User: The target is a cytochrome b5-like protein from Protostomia: MPLNEVKVPMKEYSREEVKKHCNQQDCWIIIDRQVYDVTQYLAEHPGGVDVILEYGGRDATAAFLQKGHSADAEEILSSYLIGSLRT

The starting nanobody, numbered sequentially along the chain, is: QVQLQESGGGLVQPGGSLRLSCAASGDLFRLISMGWYRQAPGHQRELVAVKYGFIYTEYTESVKGRFTISRDNARKMVYLQMNSLKPEDTAVYYCNANLPVGPVGSRDKENYWGQGTQVTVSS

Expert: All structures and binding outcomes here are computed rather than measured.

User: The first candidate is Y52T, in the binder's CDR2. The starting design, our reference, has no reliable pose, so Tyr52 has no assignable contacts. Is binding preserved, improved or reduced?

Expert: Reduced, by prediction. The variant has no reliable pose either, so no contact explains the loss of the ring being unfavorable. Tyr52 stays.

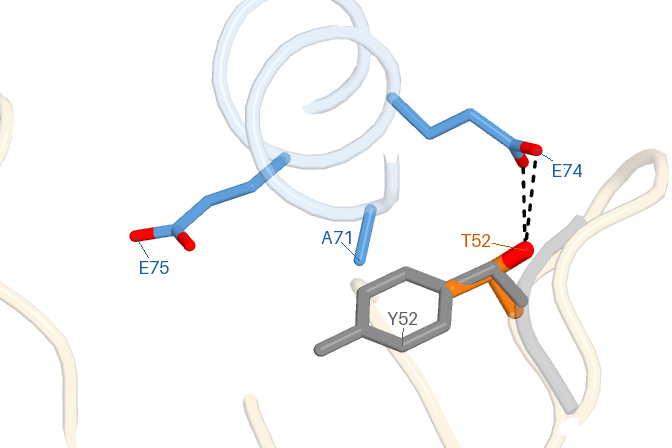
Y52T, with the old side chain in gray, the new one in orange, and target Ala71, Glu74 and Glu75 in blue. Dashes in these pictures mark polar contacts in a single prediction; only those that persist from model to model count as bonds in the text.

User: How does F29S+Y56G compare with the reference? It removes aromatic rings from CDR1 and CDR2, neither with known partners.

Expert: It is predicted to fall short, and is dropped. Its placement remains uncertain, and the two mutations' effects cannot be separated.

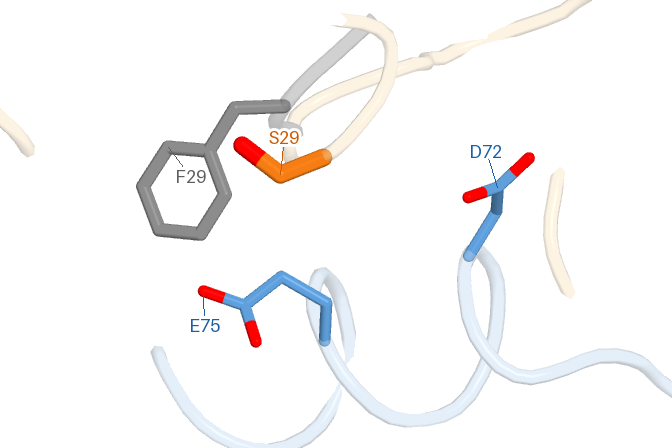
F29S near target Asp72 and Glu75, with the old binder laid onto the new pose.

User: Gly53 in CDR2 also has no assignable contacts. Would G53V make binding stronger?

Expert: No, predicted binding stays about the same. The backbone of Val53 does hydrogen-bond to target Glu74, but that brings no clear advantage, and the reference is unchanged.

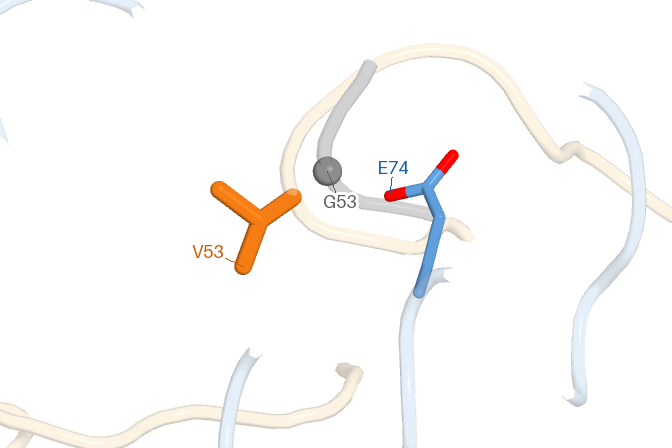
G53V beside target Glu74.

User: Report the expected outcome of L31R+F54I, at CDR1 and CDR2 positions whose partners are still undefined.

Expert: Likely impaired. The pair adds a charge and removes a ring, but without a trustworthy pose neither can be blamed. It is set aside.

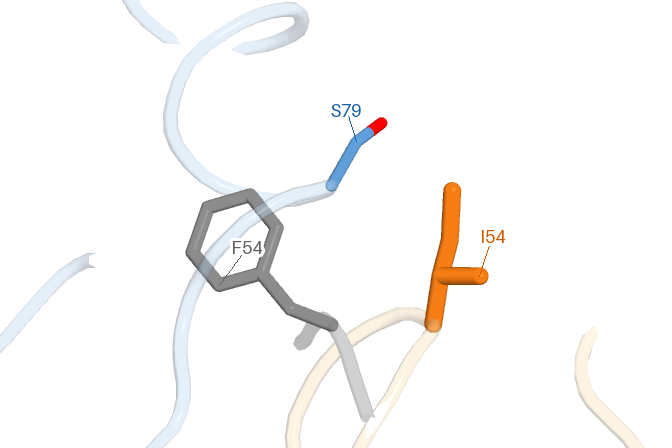
F54I near target Ser79, with the old binder laid onto the new pose.

User: Would F54I alone, replacing that same unplaced phenylalanine, be worth keeping?

Expert: Yes, predicted binding improves, and this becomes the reference. The binder now has a defined pose, with Ile54 against target Ile31, Phe64 and Glu74 and its backbone hydrogen-bonded to Glu74. A compact, branched hydrophobe probably fits between this strand and these helices better than a flat ring. The comparison also implicates L31R in the previous candidate's decline.

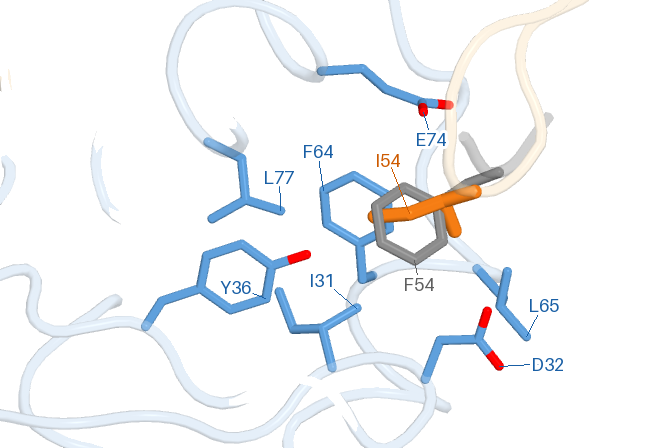
F54I among target Ile31, Phe64, Glu74 and their neighbors.

User: Binder Phe29 rests on target Leu81 and Ile82, while Lys109 in CDR3 lies against target Glu75 and forms a salt bridge with it. Does F29W+K109R preserve, improve or reduce binding?

Expert: It improves predicted binding, and both mutations carry forward. Trp29 keeps the old partners, adds target Val8, Pro9, Met10 and Gly83, and hydrogen-bonds to the Val8 backbone. Arg109 hydrogen-bonds to Ser79 and the Glu75 backbone. Elsewhere, binder Ile32 meets target Ser78, and binder Tyr52 gains packing and a hydrogen bond with Glu75. Tryptophan offers more surface and a ring NH, and arginine more hydrogen-bond donors, so either could contribute.

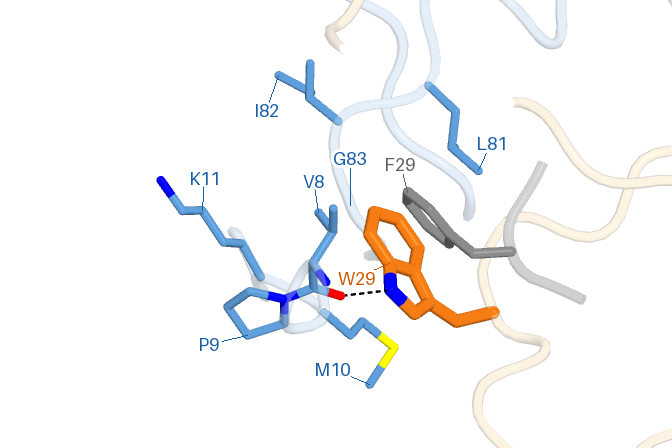
F29W with target Val8, Pro9, Met10, Leu81 and Ile82.

User: How does I54H+V104N compare? Ile54 occupies the site at target Ile31, Phe64 and Glu74, and Val104 in CDR3 touches target Tyr80 and Ile82.

Expert: It falls far short of the reference in the predictions and is discarded. The binder docks differently, with His54 against target Tyr80 and hydrogen-bonded to the Ser79 backbone, and Asn104 on Leu65. Making two hydrophobic contact residues polar plausibly undermines the earlier pose, though their shares are unknown.

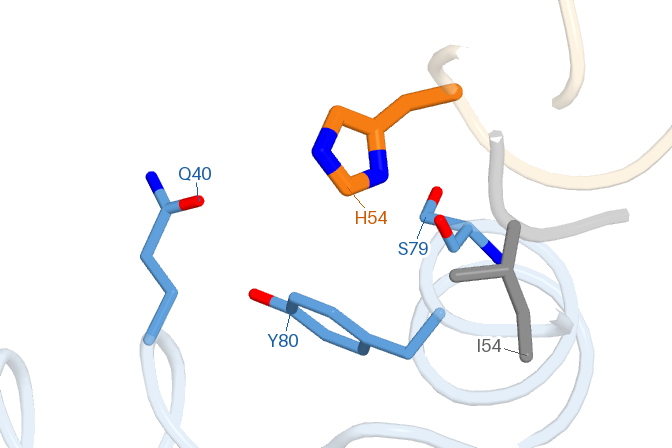
I54H near target Gln40, Ser79 and Tyr80, with the old binder laid onto the new pose.

User: Asn98 in CDR3 makes no lasting contact with the target. Would N98R strengthen binding?

Expert: Yes, it is expected to, and it joins the reference. Arg98 forms a salt bridge with target Glu75, and Arg109 gains one too, while binder Ile32 loses its contact with that glutamate. The long, positive side chain probably helps by reaching an acid that asparagine does not engage.

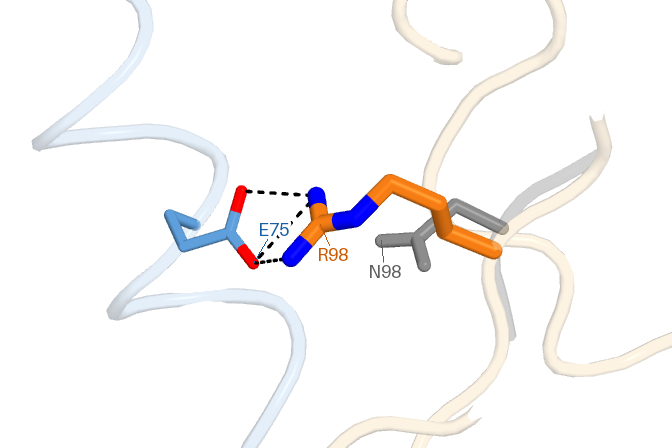
N98R beside target Glu75.

User: Report the expected outcome of G53Q+S106N. Gly53 only grazes target Asp32 and Glu74, and Ser106 in CDR3 hydrogen-bonds through its backbone to target Ser79.

Expert: Likely improved, so this is the new reference. Gln53 makes a backbone hydrogen bond to Glu74, and Asn106 keeps the one to Ser79. Replacing glycine may steady CDR2, but Val53 makes the same bond without a gain in the starting design. The contacts leave the benefit largely unexplained, and neither mutation can take sole credit.

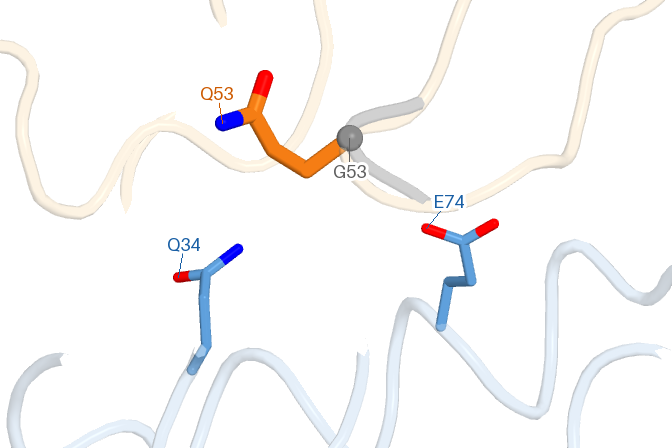
G53Q near target Gln34 and Glu74.

User: Would I54G be worth keeping? It removes the side chain lying against target Ile31, Phe64 and Glu74.

Expert: No, predicted binding declines sharply, and the binder no longer has a dependable pose. Glycine could still offer a backbone hydrogen bond to Glu74, but leaves the hydrophobic site empty and the loop more flexible. This suggests that the isoleucine side chain anchors the interface, and it stays.

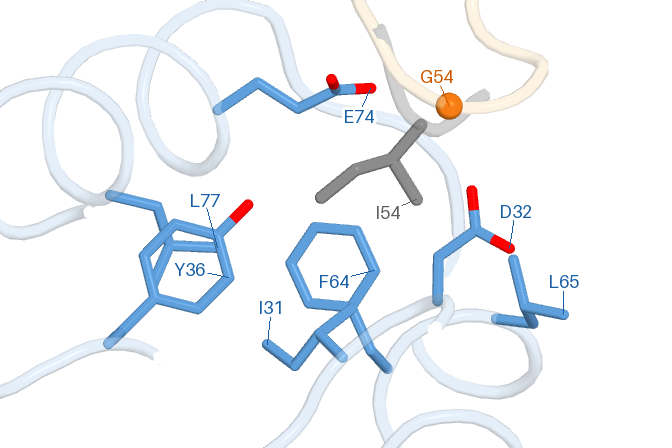
I54G near target Ile31, Phe64 and Glu74, with the variant laid onto the earlier design's pose.

User: In CDR3, Gly105 shares a backbone-to-backbone hydrogen bond with target Ser79. Arg109 has its salt bridge to Glu75 and hydrogen bonds to Ser78, Ser79 and the Glu75 backbone. Is binding preserved, improved or reduced with G105L+R109P?

Expert: Greatly reduced, by prediction, so neither is kept. Leu105 merely brushes target Gln40, and Pro109 has no stable partner. Binder Trp29 and Arg30 also lose their packing on target Val8, and Val104 loses Ile82. Proline cannot replace arginine's charge or donors, and leucine may disfavor a backbone shape that glycine allows. Either could displace the loop.

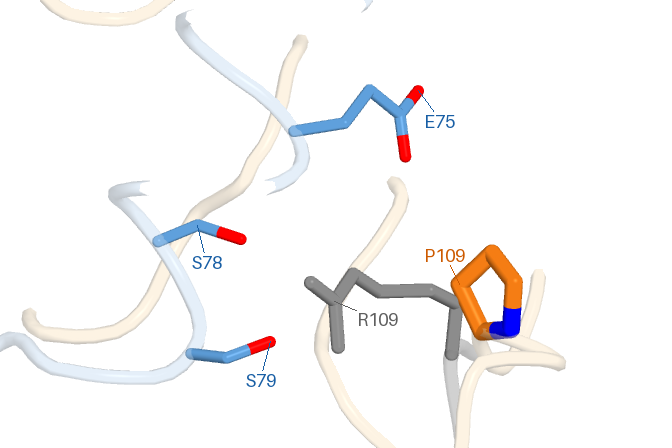
R109P beside target Glu75, Ser78 and Ser79.

User: How does I54N+D108N compare? Ile54 still sits on target Ile31, Phe64 and Glu74, while Asp108 in CDR3 is only just in reach of target Leu3.

Expert: It is predicted to fall far short, with no reliable pose, and is dropped. Asparagine is near isoleucine in size but polar, a poor match for Ile31 and Phe64. That makes I54N the likelier cause, consistent with the other substitutions there, although D108N is not tested alone.

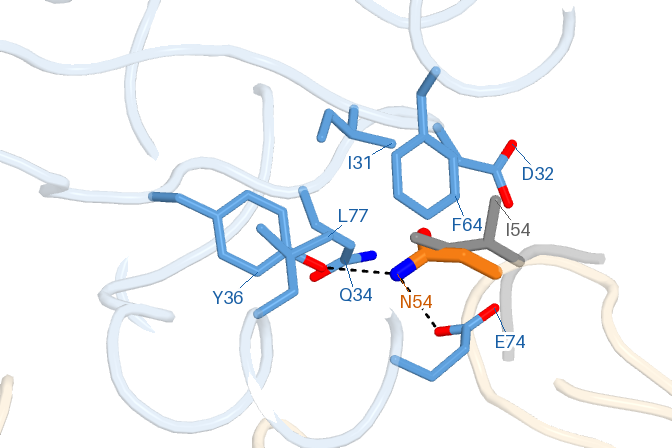
I54N among target Ile31, Phe64, Glu74 and their neighbors.

User: Binder Tyr52 lies along target Ala71, Glu74 and Glu75, hydrogen-bonding to Glu75. Would Y52F make binding stronger?

Expert: No, modelled binding stays about the same, and the reference keeps tyrosine. Phe52 holds on to Ala71 and Glu74 but loses both interactions with Glu75. The hydroxyl therefore seems dispensable, perhaps because Arg98 and Arg109 already engage that acid.

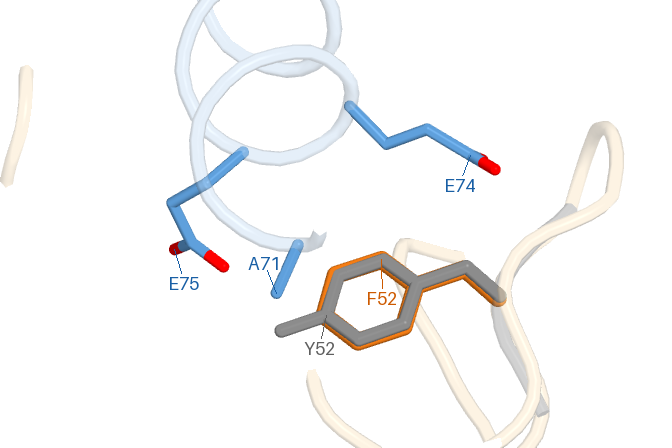
Y52F with target Ala71, Glu74 and Glu75.

User: Report the expected outcome of W29I. Trp29 covers target Val8, Pro9, Met10, Leu81 and Ile82, and hydrogen-bonds to the Val8 backbone.

Expert: Likely impaired, by a wide margin, so Trp29 stays. Ile29 reaches only Met10, the hydrogen bond is gone, and binder Arg30 loses Val8. Hydrophobic character alone appears insufficient: this patch joins two distant stretches of the target's chain, and a broad ring can span both.

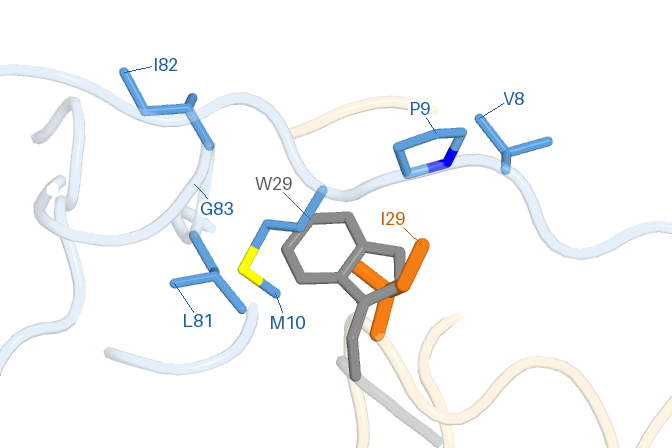
W29I with target Val8, Pro9, Met10, Leu81, Ile82 and Gly83.

User: Gly102 in CDR3 makes only glancing contact with target Leu3, Val6 and Val8. Would G102D be worth keeping?

Expert: No, computed binding declines. Asp102 just skims Val8, and binder Arg30 shifts from target Val8 to Leu81. A carboxylate beside nonpolar residues, with no compensating partner, is probably unfavorable, and the loop may also need glycine's flexibility.

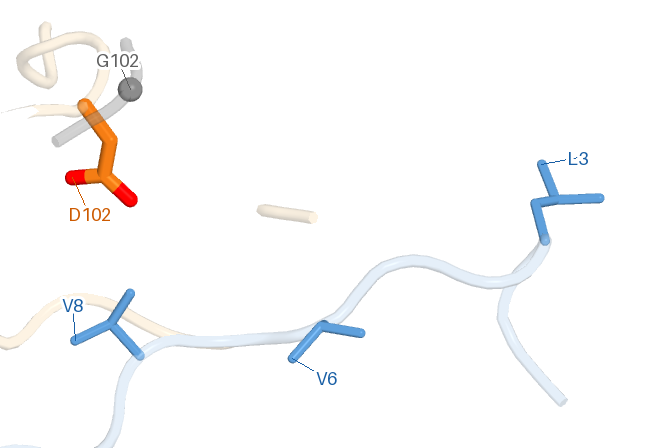
G102D near target Leu3, Val6 and Val8.

User: Is binding preserved, improved or reduced with Y52H? Tyr52 still touches target Ala71, Glu74 and Glu75, with its hydrogen bond to Glu75.

Expert: Reduced, according to the prediction, so it is not adopted. His52 keeps the hydrogen bond and the Glu74 contact but no longer packs against Ala71 or Glu75, while Trp29 picks up target Gly83. Since phenylalanine is tolerated and both histidine and threonine fare worse, a six-membered ring reaching Ala71 seems to matter more than hydrogen bonding.

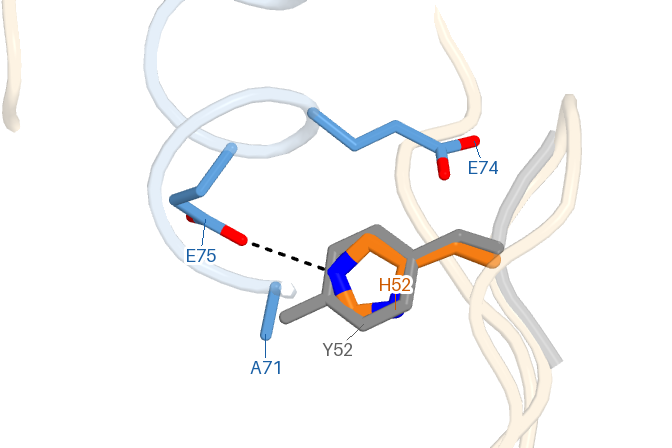
Y52H with target Ala71, Glu74 and Glu75.

User: Which design is best overall, and what does this target want from a binder?

Expert: The best carries F29W+G53Q+F54I+N98R+S106N+K109R. It has a confidently modelled interface and is predicted to bind far better than the start.

Its sequence is: QVQLQESGGGLVQPGGSLRLSCAASGDLWRLISMGWYRQAPGHQRELVAVKYQIIYTEYTESVKGRFTISRDNARKMVYLQMNSLKPEDTAVYYCNARLPVGPVGNRDRENYWGQGTQVTVSS

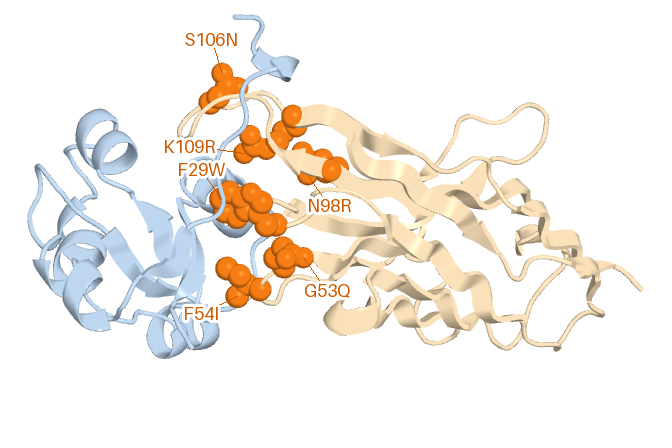
The final complex, with the target in pale blue, the binder in pale orange, and side chains that differ from the start as orange spheres.

The predictions favor two hydrophobic anchors on the binder: a branched isoleucine at 54 against target Ile31 and Phe64, and a broad tryptophan at 29 spanning target Val8 to Met10, Leu81 and Ile82. Position 52 suits tyrosine or phenylalanine over target Ala71.

The target's two helical glutamates call for different partners. Glu74 takes hydrogen bonds from the backbone of binder residues 53 to 56, while Glu75 pairs with arginines at 98 and 109. CDR3 also holds target Ser79 through the backbones of Gly105 and Asn106, and Tyr80 and Ile82 through Val104. Binder Val101 on target Leu3 and Asn4, and Arg107 on Glu44 and Tyr80, extend the interface but are untested.

The predictions argue against glycine or the original phenylalanine at 54, isoleucine at 29, histidine or threonine at 52, and aspartate at 102. Less certainly, because the evidence comes from paired mutations, they also disfavor arginine at 31, polar residues at 54 or 104, bulk at 105 and proline at 109.